Scientist: The target is a PIN domain-containing protein from the TACK group: MYLFDASAVVNILKRGRASALYQGAVLDLTVYEAFNAVWKELYLLRRIDIDTAHSYVKALSRVFDVLPTFTVRGVESEVLKLAGELGVAFYDGSYVYTAASRGLTLVTDDKG
The starting binder is a nanobody, numbered sequentially: QVQLVESGGGLVQAGGSLRLSCAASGFTSSSRIMAWYRQAPGKEREWVAAIFGGGGSTRYADSVKGRFTISRDNAKNTVYLQMNSLKPEDTAVYYCNVLTVDENGLVLEYWGQGTQVTVSA

The two are predicted to dock like this:
């Protein structure tokens, strides 16, 4: 079973492979990151128009309805310690910790 | 032209069963997520069950696990929701939802018009 970050979720959708999302889960953090990625594509990078952005917002909303969602609430100190040991931000530590503690394979298109 | 048509709703006594159908037509790809949602009067629409792609993998909301089963018939392009051990709190309009990708790679979402399910005590 996989743990997807936001870049993975968005890219799987863009490539027409939405059924592959069955194999994984996300964090509560992933929801915010994914919608922020749409914001970046629309307003910052200007790679998509508003109609396309709304299409992705609708699709991501449905995906997040059906995927298991985990949280680091209750293990914040453990995540902080791991992030420090790995030299990464707390956000990245949250993904690594959750993948390790739940026996998941982390999937990302990007180094964060 | 994409169309989703739900059927199979009705009135049933608590403890009873119903089978909902959602007939889908006009899609250009078989790679899709099909789902059931429901909305009770005065409440927000909530997800109930999903079936992924051609493999038939399924997920359920905790409130319906063990009672509801989603399935699909690929030859008829139809998804079903078998609802057993129905409770008054299952009373809602049930909506079919499809998430798919068109020939240009654009992700699209479609909703049916809904079918009423009423469970009497």
């Amino acid at each position: 079973m996989y743990l997807f970050d936001a870049s993975a979720v968005v890219n799987i959708l863009k490539r027409g492979r939405a059924s592959a999302l069955y194999q994984g889960a996300v964090l509560d953090l992933t929801v915010y990151e994914a919608f922020n990625a749409v914001w970046k594509e629309l307003y910052l990078l200007r790679r998509i128009d508003i109609d396309t952005a709304h299409s992705y917002v609708k699709a991501l909303s449905r995906v997040f309805d059906v995927l298991p969602t985990f949280t680091v609430r209750g293990v914040e100190s453990e995540v902080l310690k791991l992030a420090g040991e790995l030299g990464v931000a707390f956000y990245d530590g949250s993904y690594v910790y959750t993948a390790a503690s739940r026996g998941l394979t982390l999937v990302t298109d990007d180094k964060g | 032209q994409v169309q989703l048509v739900e059927s199979g709703g009705g009135l049933v006594q608590a403890g009873g069963s119903l089978r909902l159908s959602c007939a889908a037509s006009g899609f250009t790809s078989s790679s899709r997520i099909m789902a059931w949602y429901r909305q009770a009067p005065g409440k927000e629409r909530e997800w109930v069950a999903a079936i992924f792609g051609g493999g038939g993998s399924t997920r359920y909301a905790d409130s319906v696990k063990g009672r509801f089963t989603i399935s699909r018939d690929n030859a008829k392009n139809t998804v079903y929701l078998q609802m057993n051990s129905l409770k008054p709190e299952d009373t809602a309009v049930y909506y079919c939802n499809v998430l798919t990708v068109d020939e240009n790679g654009l992700v699209l979402e479609y909703w049916g018009q809904g079918t009423q399910v009423t469970v009497s005590a």

Colleague: Every structure and binding outcome here is a computational prediction, not a measurement.

Scientist: Binder Thr58, in CDR2, grazes target Tyr22. Does serine in its place reduce affinity?

Colleague: No, predicted affinity holds. Serine makes no steady contact, suggesting that threonine's methyl adds little. Binder Arg45 also comes near the like-charged target Arg62.

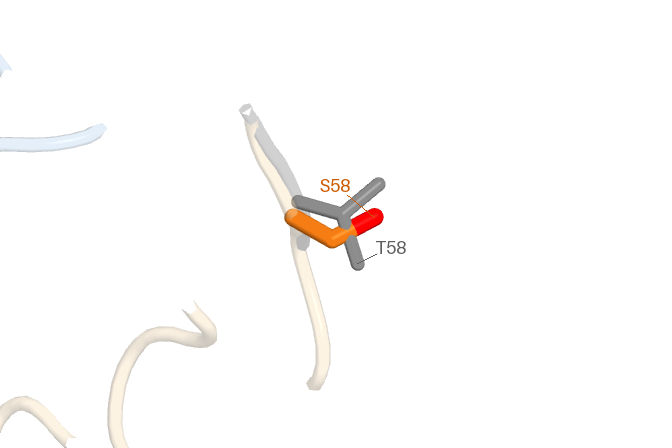
Serine in place of binder Thr58, with old side chains gray, new ones orange and target residues, when near enough to draw, blue. Here and below, any dashes link polar atoms that lie close in one sampled model; the discussion ignores those that don't recur across predictions.

Scientist: Binder Gly53, in CDR2, brushes target Ser19. What change is expected with alanine?

Colleague: A large decrease, with no reliable docking. This version of the loop may depend on glycine's backbone freedom, though the contacts don't establish that.

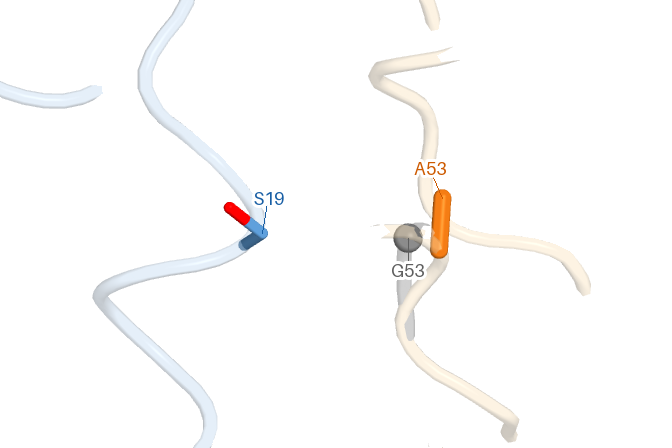
Alanine in place of binder Gly53, with target Ser19.

Scientist: Binder Asn97, in CDR3, rests against target Arg62. What's the verdict on arginine there?

Colleague: Unfavorable: weaker predicted binding, and an uncertain pose. A long, positive side chain probably crowds and repels Arg62.

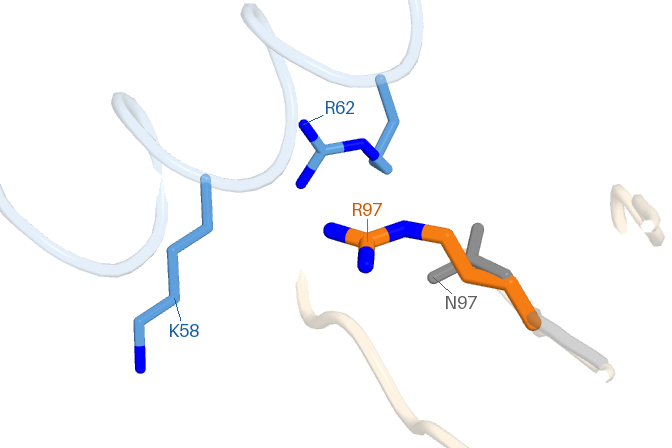
Arginine in place of binder Asn97, overlaid on the earlier pose, with target Lys58 and Arg62.

Scientist: Does proline in place of CDR3's Leu108, which just reaches target Ser55, enhance binding?

Colleague: No, predicted binding falls sharply, and no convincing complex forms. Proline restricts the backbone and removes its amide hydrogen, which could displace the binder's neighboring contact residues, Val107 and Glu109.

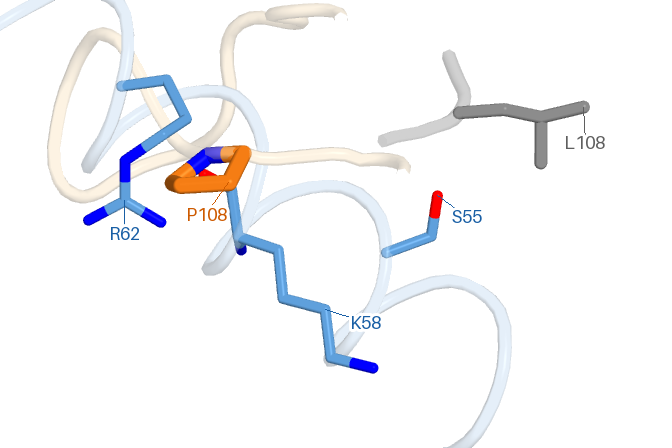
Proline in place of binder Leu108, overlaid on the earlier pose, with target Ser55, Lys58 and Arg62.

Scientist: Take leucine in place of binder Gly53, at the edge of target Ser19. Better, worse or a tie?

Colleague: Worse, as predicted, with the docking unresolved. It costs less than alanine does, so bulk alone is a poor explanation.

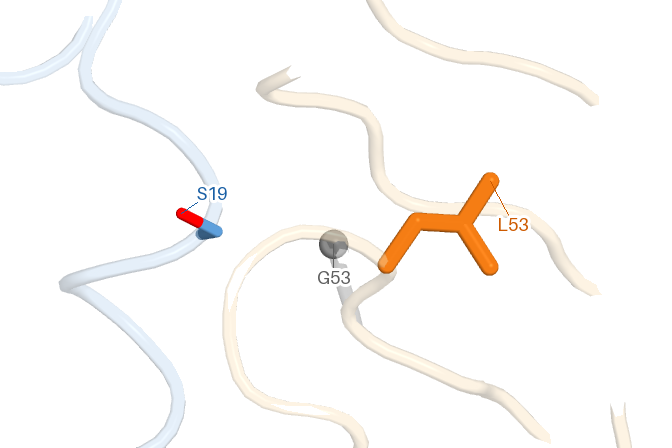
Leucine in place of binder Gly53, with target Ser19.

Scientist: Does methionine in place of binder Thr58, with its faint contact to target Tyr22, lower affinity?

Colleague: No, the prediction is about level. Methionine also only skims Tyr22. With both shorter and longer side chains tolerated, this position looks peripheral.

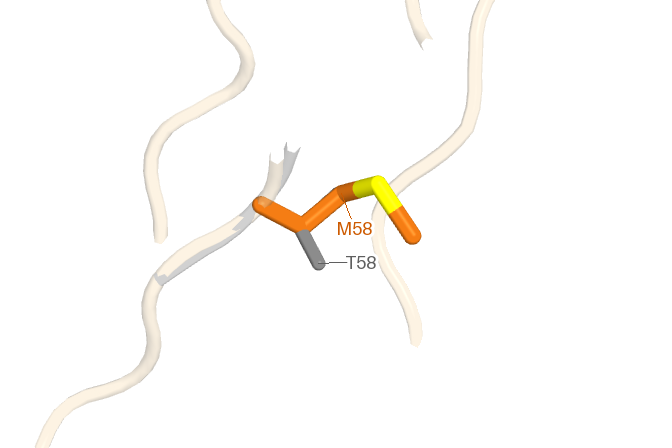
Methionine in place of binder Thr58.

Scientist: Binder Glu109, in CDR3, lies against target Arg62 and forms a salt bridge with it. What should we expect from serine?

Colleague: A decrease in predicted affinity, without a dependable pose. Serine is short and neutral, so losing the charge pair is the likely cost.

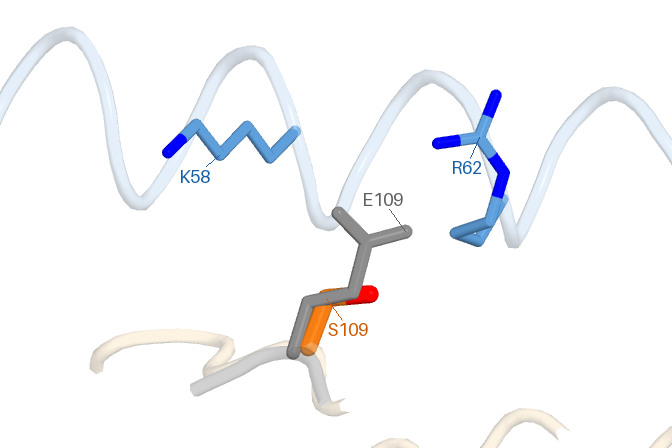
Serine in place of binder Glu109, overlaid on the earlier pose, with target Lys58 and Arg62.

Scientist: And the verdict on leucine in place of Glu109, that same partner of target Arg62?

Colleague: Unfavorable: binding is modelled as weaker, and the placement is doubtful. Leucine offers bulk but no charge, so both variants point to the carboxylate as what matters.

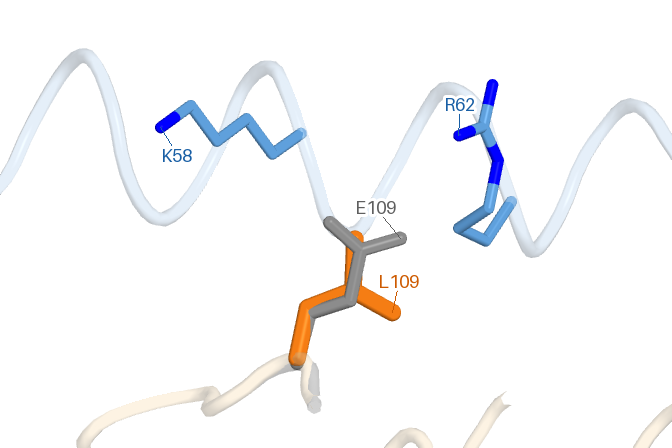
Leucine in place of binder Glu109, with target Lys58 and Arg62.

Scientist: Binder Arg59, in CDR2, hydrogen-bonds to the backbone of target Tyr22 and leans on Tyr22 and Pro68. Does serine there enhance binding?

Colleague: No, it greatly reduces predicted binding, leaving no trustworthy pose. Serine is presumably too short for either the hydrogen bond or the packing.

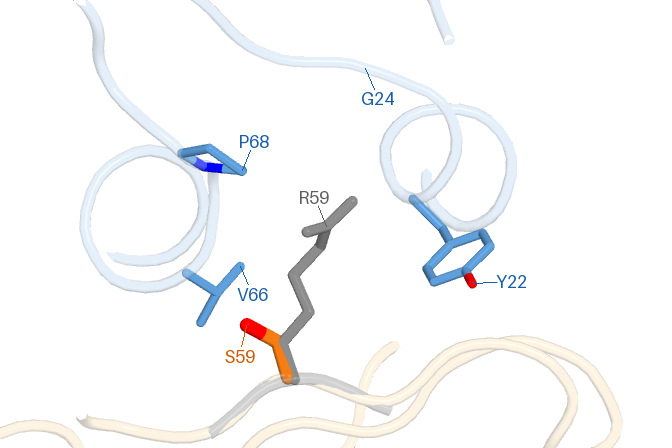
Serine in place of binder Arg59, overlaid on the earlier pose, with target Tyr22 and Pro68.

Scientist: CDR2's Phe52 sits against target Tyr22 and Val66. How would you tag leucine in its place?

Colleague: Far worse, by prediction, and the binder finds no clear seat. Leucine stays hydrophobic, but this patch seems to need the broad, flat ring.

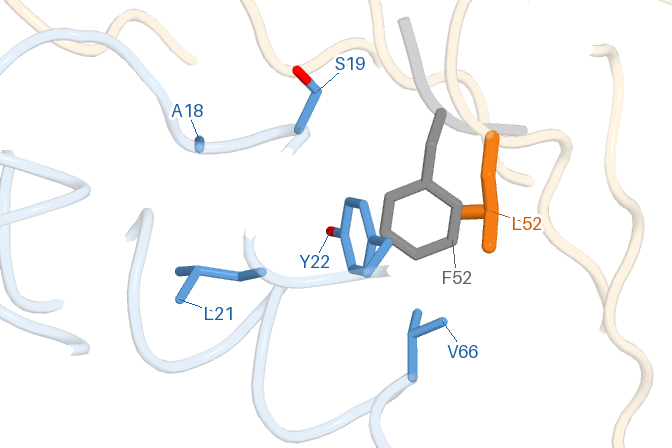
Leucine in place of binder Phe52, with target Leu21, Tyr22 and Val66.

Scientist: Does aspartate in place of binder Arg59, which contacts target Tyr22 and Pro68, reduce affinity?

Colleague: Yes, the computed drop is large, with no settled pose. Aspartate cannot donate a hydrogen bond to a backbone carbonyl, and like serine it probably lacks the reach.

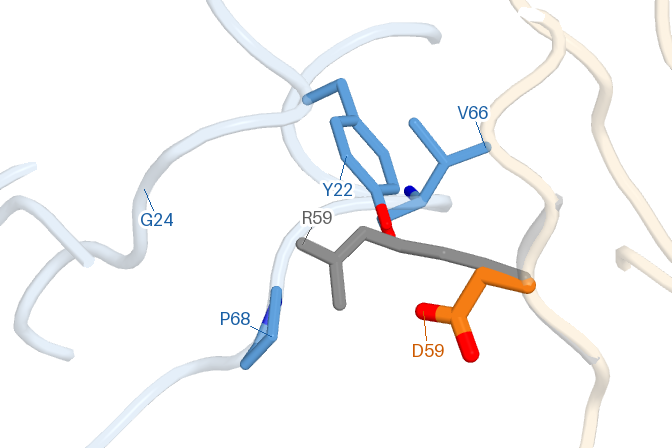
Aspartate in place of binder Arg59, with target Tyr22 and Pro68.

Scientist: Binder Ser57, in CDR2, nestles against target Tyr22. What is the expected change with glycine?

Colleague: An increase, so this variant becomes the parent sequence, the base for further edits. Glycine hardly touches Tyr22, so added contact isn't the explanation. The glycine-rich loop may turn more comfortably.

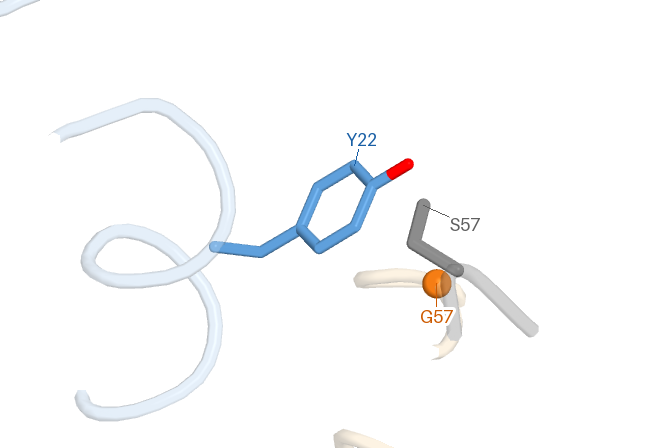
Glycine in place of binder Ser57, with target Tyr22.

Scientist: On this parent sequence, what's the verdict on alanine in place of Gly53, still just brushing target Ser19?

Colleague: Indifferent: no real predicted change, so Gly53 stays. Alanine makes a backbone hydrogen bond to Ser19. The same edit is very costly alongside binder Ser57, so Gly57 may give the loop slack to accommodate it.

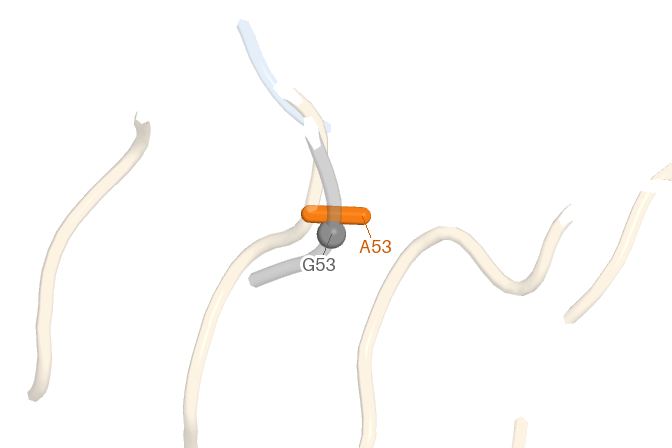
Alanine in place of binder Gly53 in the Gly57 background.

Scientist: CDR3's Leu106 lies on target Ser55. Does serine in its place enhance binding?

Colleague: Yes, predicted binding improves, and the edit joins the parent sequence. Ser106 has no lasting target contact, and binder Val107 loses its backbone hydrogen bond to Ser55. Those losses don't explain a gain, though serine may suit this polar edge better than a greasy leucine.

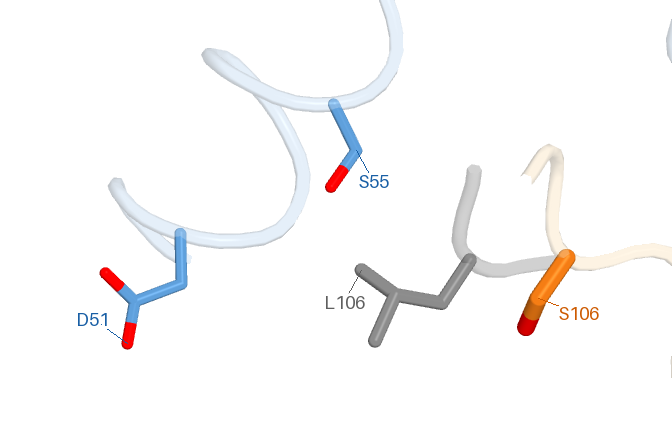
Serine in place of binder Leu106, with target Asp51 and Ser55.

Scientist: Binder Ser29, in CDR1, has no steady target contact. Is threonine there better, worse or a tie?

Colleague: Worse, according to the prediction. Threonine doesn't engage the target either, so the contacts leave this unexplained.

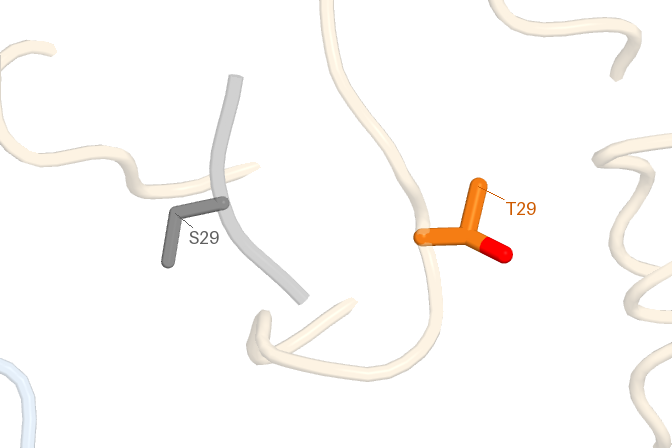
Threonine in place of binder Ser29, with the earlier binder overlaid on the new pose.

Scientist: CDR1's Arg32 also lacks a stable contact. Does isoleucine in its place reduce affinity?

Colleague: No, it raises predicted affinity and enters the parent sequence. Ile32 settles against target Gly16 and Ala18. Binder Ile33 shifts from target Ala18 to Val63, binder Val101 shifts from target Gly16 to Lys14, and binder Phe52 loses its packing on target Ser19. A compact hydrophobe probably suits those small residues, and removing a positive charge near target Lys14 may help.

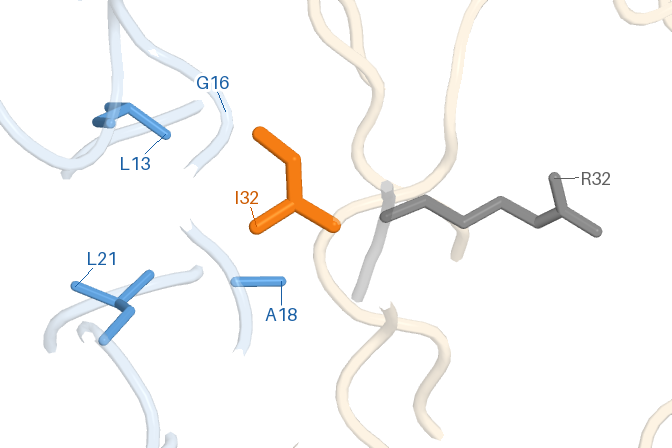
Isoleucine in place of binder Arg32, with target Leu13, Gly16, Ala18 and Leu21.

Scientist: Binder Leu99, in CDR3, presses on target Ala59. What change is expected with serine?

Colleague: A large decrease. Serine loses Ala59 and only grazes target Arg62. It likely leaves a gap where leucine covers the nonpolar face of the helix.

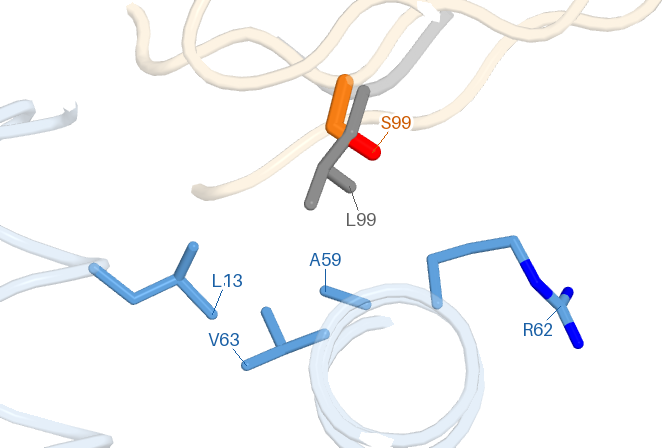
Serine in place of binder Leu99, with target Leu13, Ala59, Arg62 and Val63.

Scientist: What's the verdict on asparagine in place of binder Gly57, which lightly touches target Tyr22?

Colleague: Indifferent: predicted binding is about the same, so Gly57 stays. Asparagine packs against Tyr22, as serine does, yet matches glycine. Both asparagine and glycine readily adopt backbone angles awkward for other residues, so loop shape may matter more than contact here.

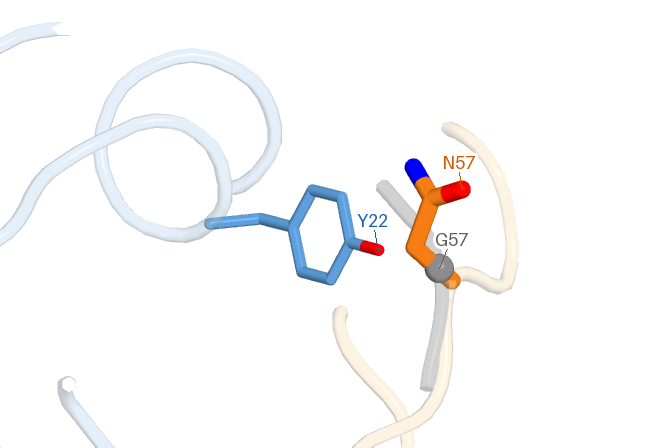
Asparagine in place of binder Gly57, with target Tyr22.

Scientist: Which design comes out best overall?

Colleague: The one with isoleucine in place of Arg32, glycine in place of Ser57 and serine in place of Leu106. It is predicted to bind far better than the start, with a confidently modelled interface: QVQLVESGGGLVQAGGSLRLSCAASGFTSSSIIMAWYRQAPGKEREWVAAIFGGGGGTRYADSVKGRFTISRDNAKNTVYLQMNSLKPEDTAVYYCNVLTVDENGSVLEYWGQGTQVTVSA

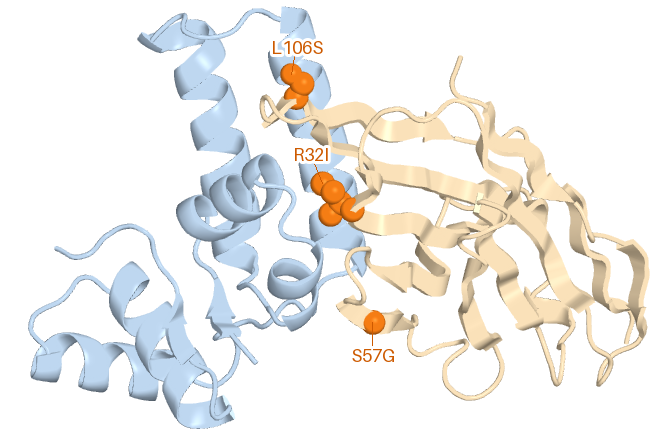
The final complex, with the target pale blue, the binder pale orange and the side chains that differ from the start as orange spheres.

Scientist: What does this target want from a binder?

Colleague: The predictions favor hydrophobic cover with a few well-placed polar partners. Binder position 52 wants an aromatic ring against target Leu21, Tyr22, Val66 and Leu67. Position 59 wants arginine's reach to target Tyr22 and Pro68. Aliphatic side chains suit position 99, over target Ala59, and position 32, over target Gly16 and Ala18. Position 109 wants an acid to pair with target Arg62.

Binder Tyr37 hydrogen-bonds to target Arg62 and Asp65, while binder Trp47, Val107 and Trp111 add packing, though no variant tests these. Away from the main contacts, the predictions favor glycine or asparagine at binder position 57 and serine at 29 and 106, and position 58 is tolerant. They disfavor arginine at 97 beside target Arg62, proline at 108, and shrinking the side chains at 52, 59 or 99. Glycine remains the safest choice at 53, where tolerance of alanine depends on the rest of the loop.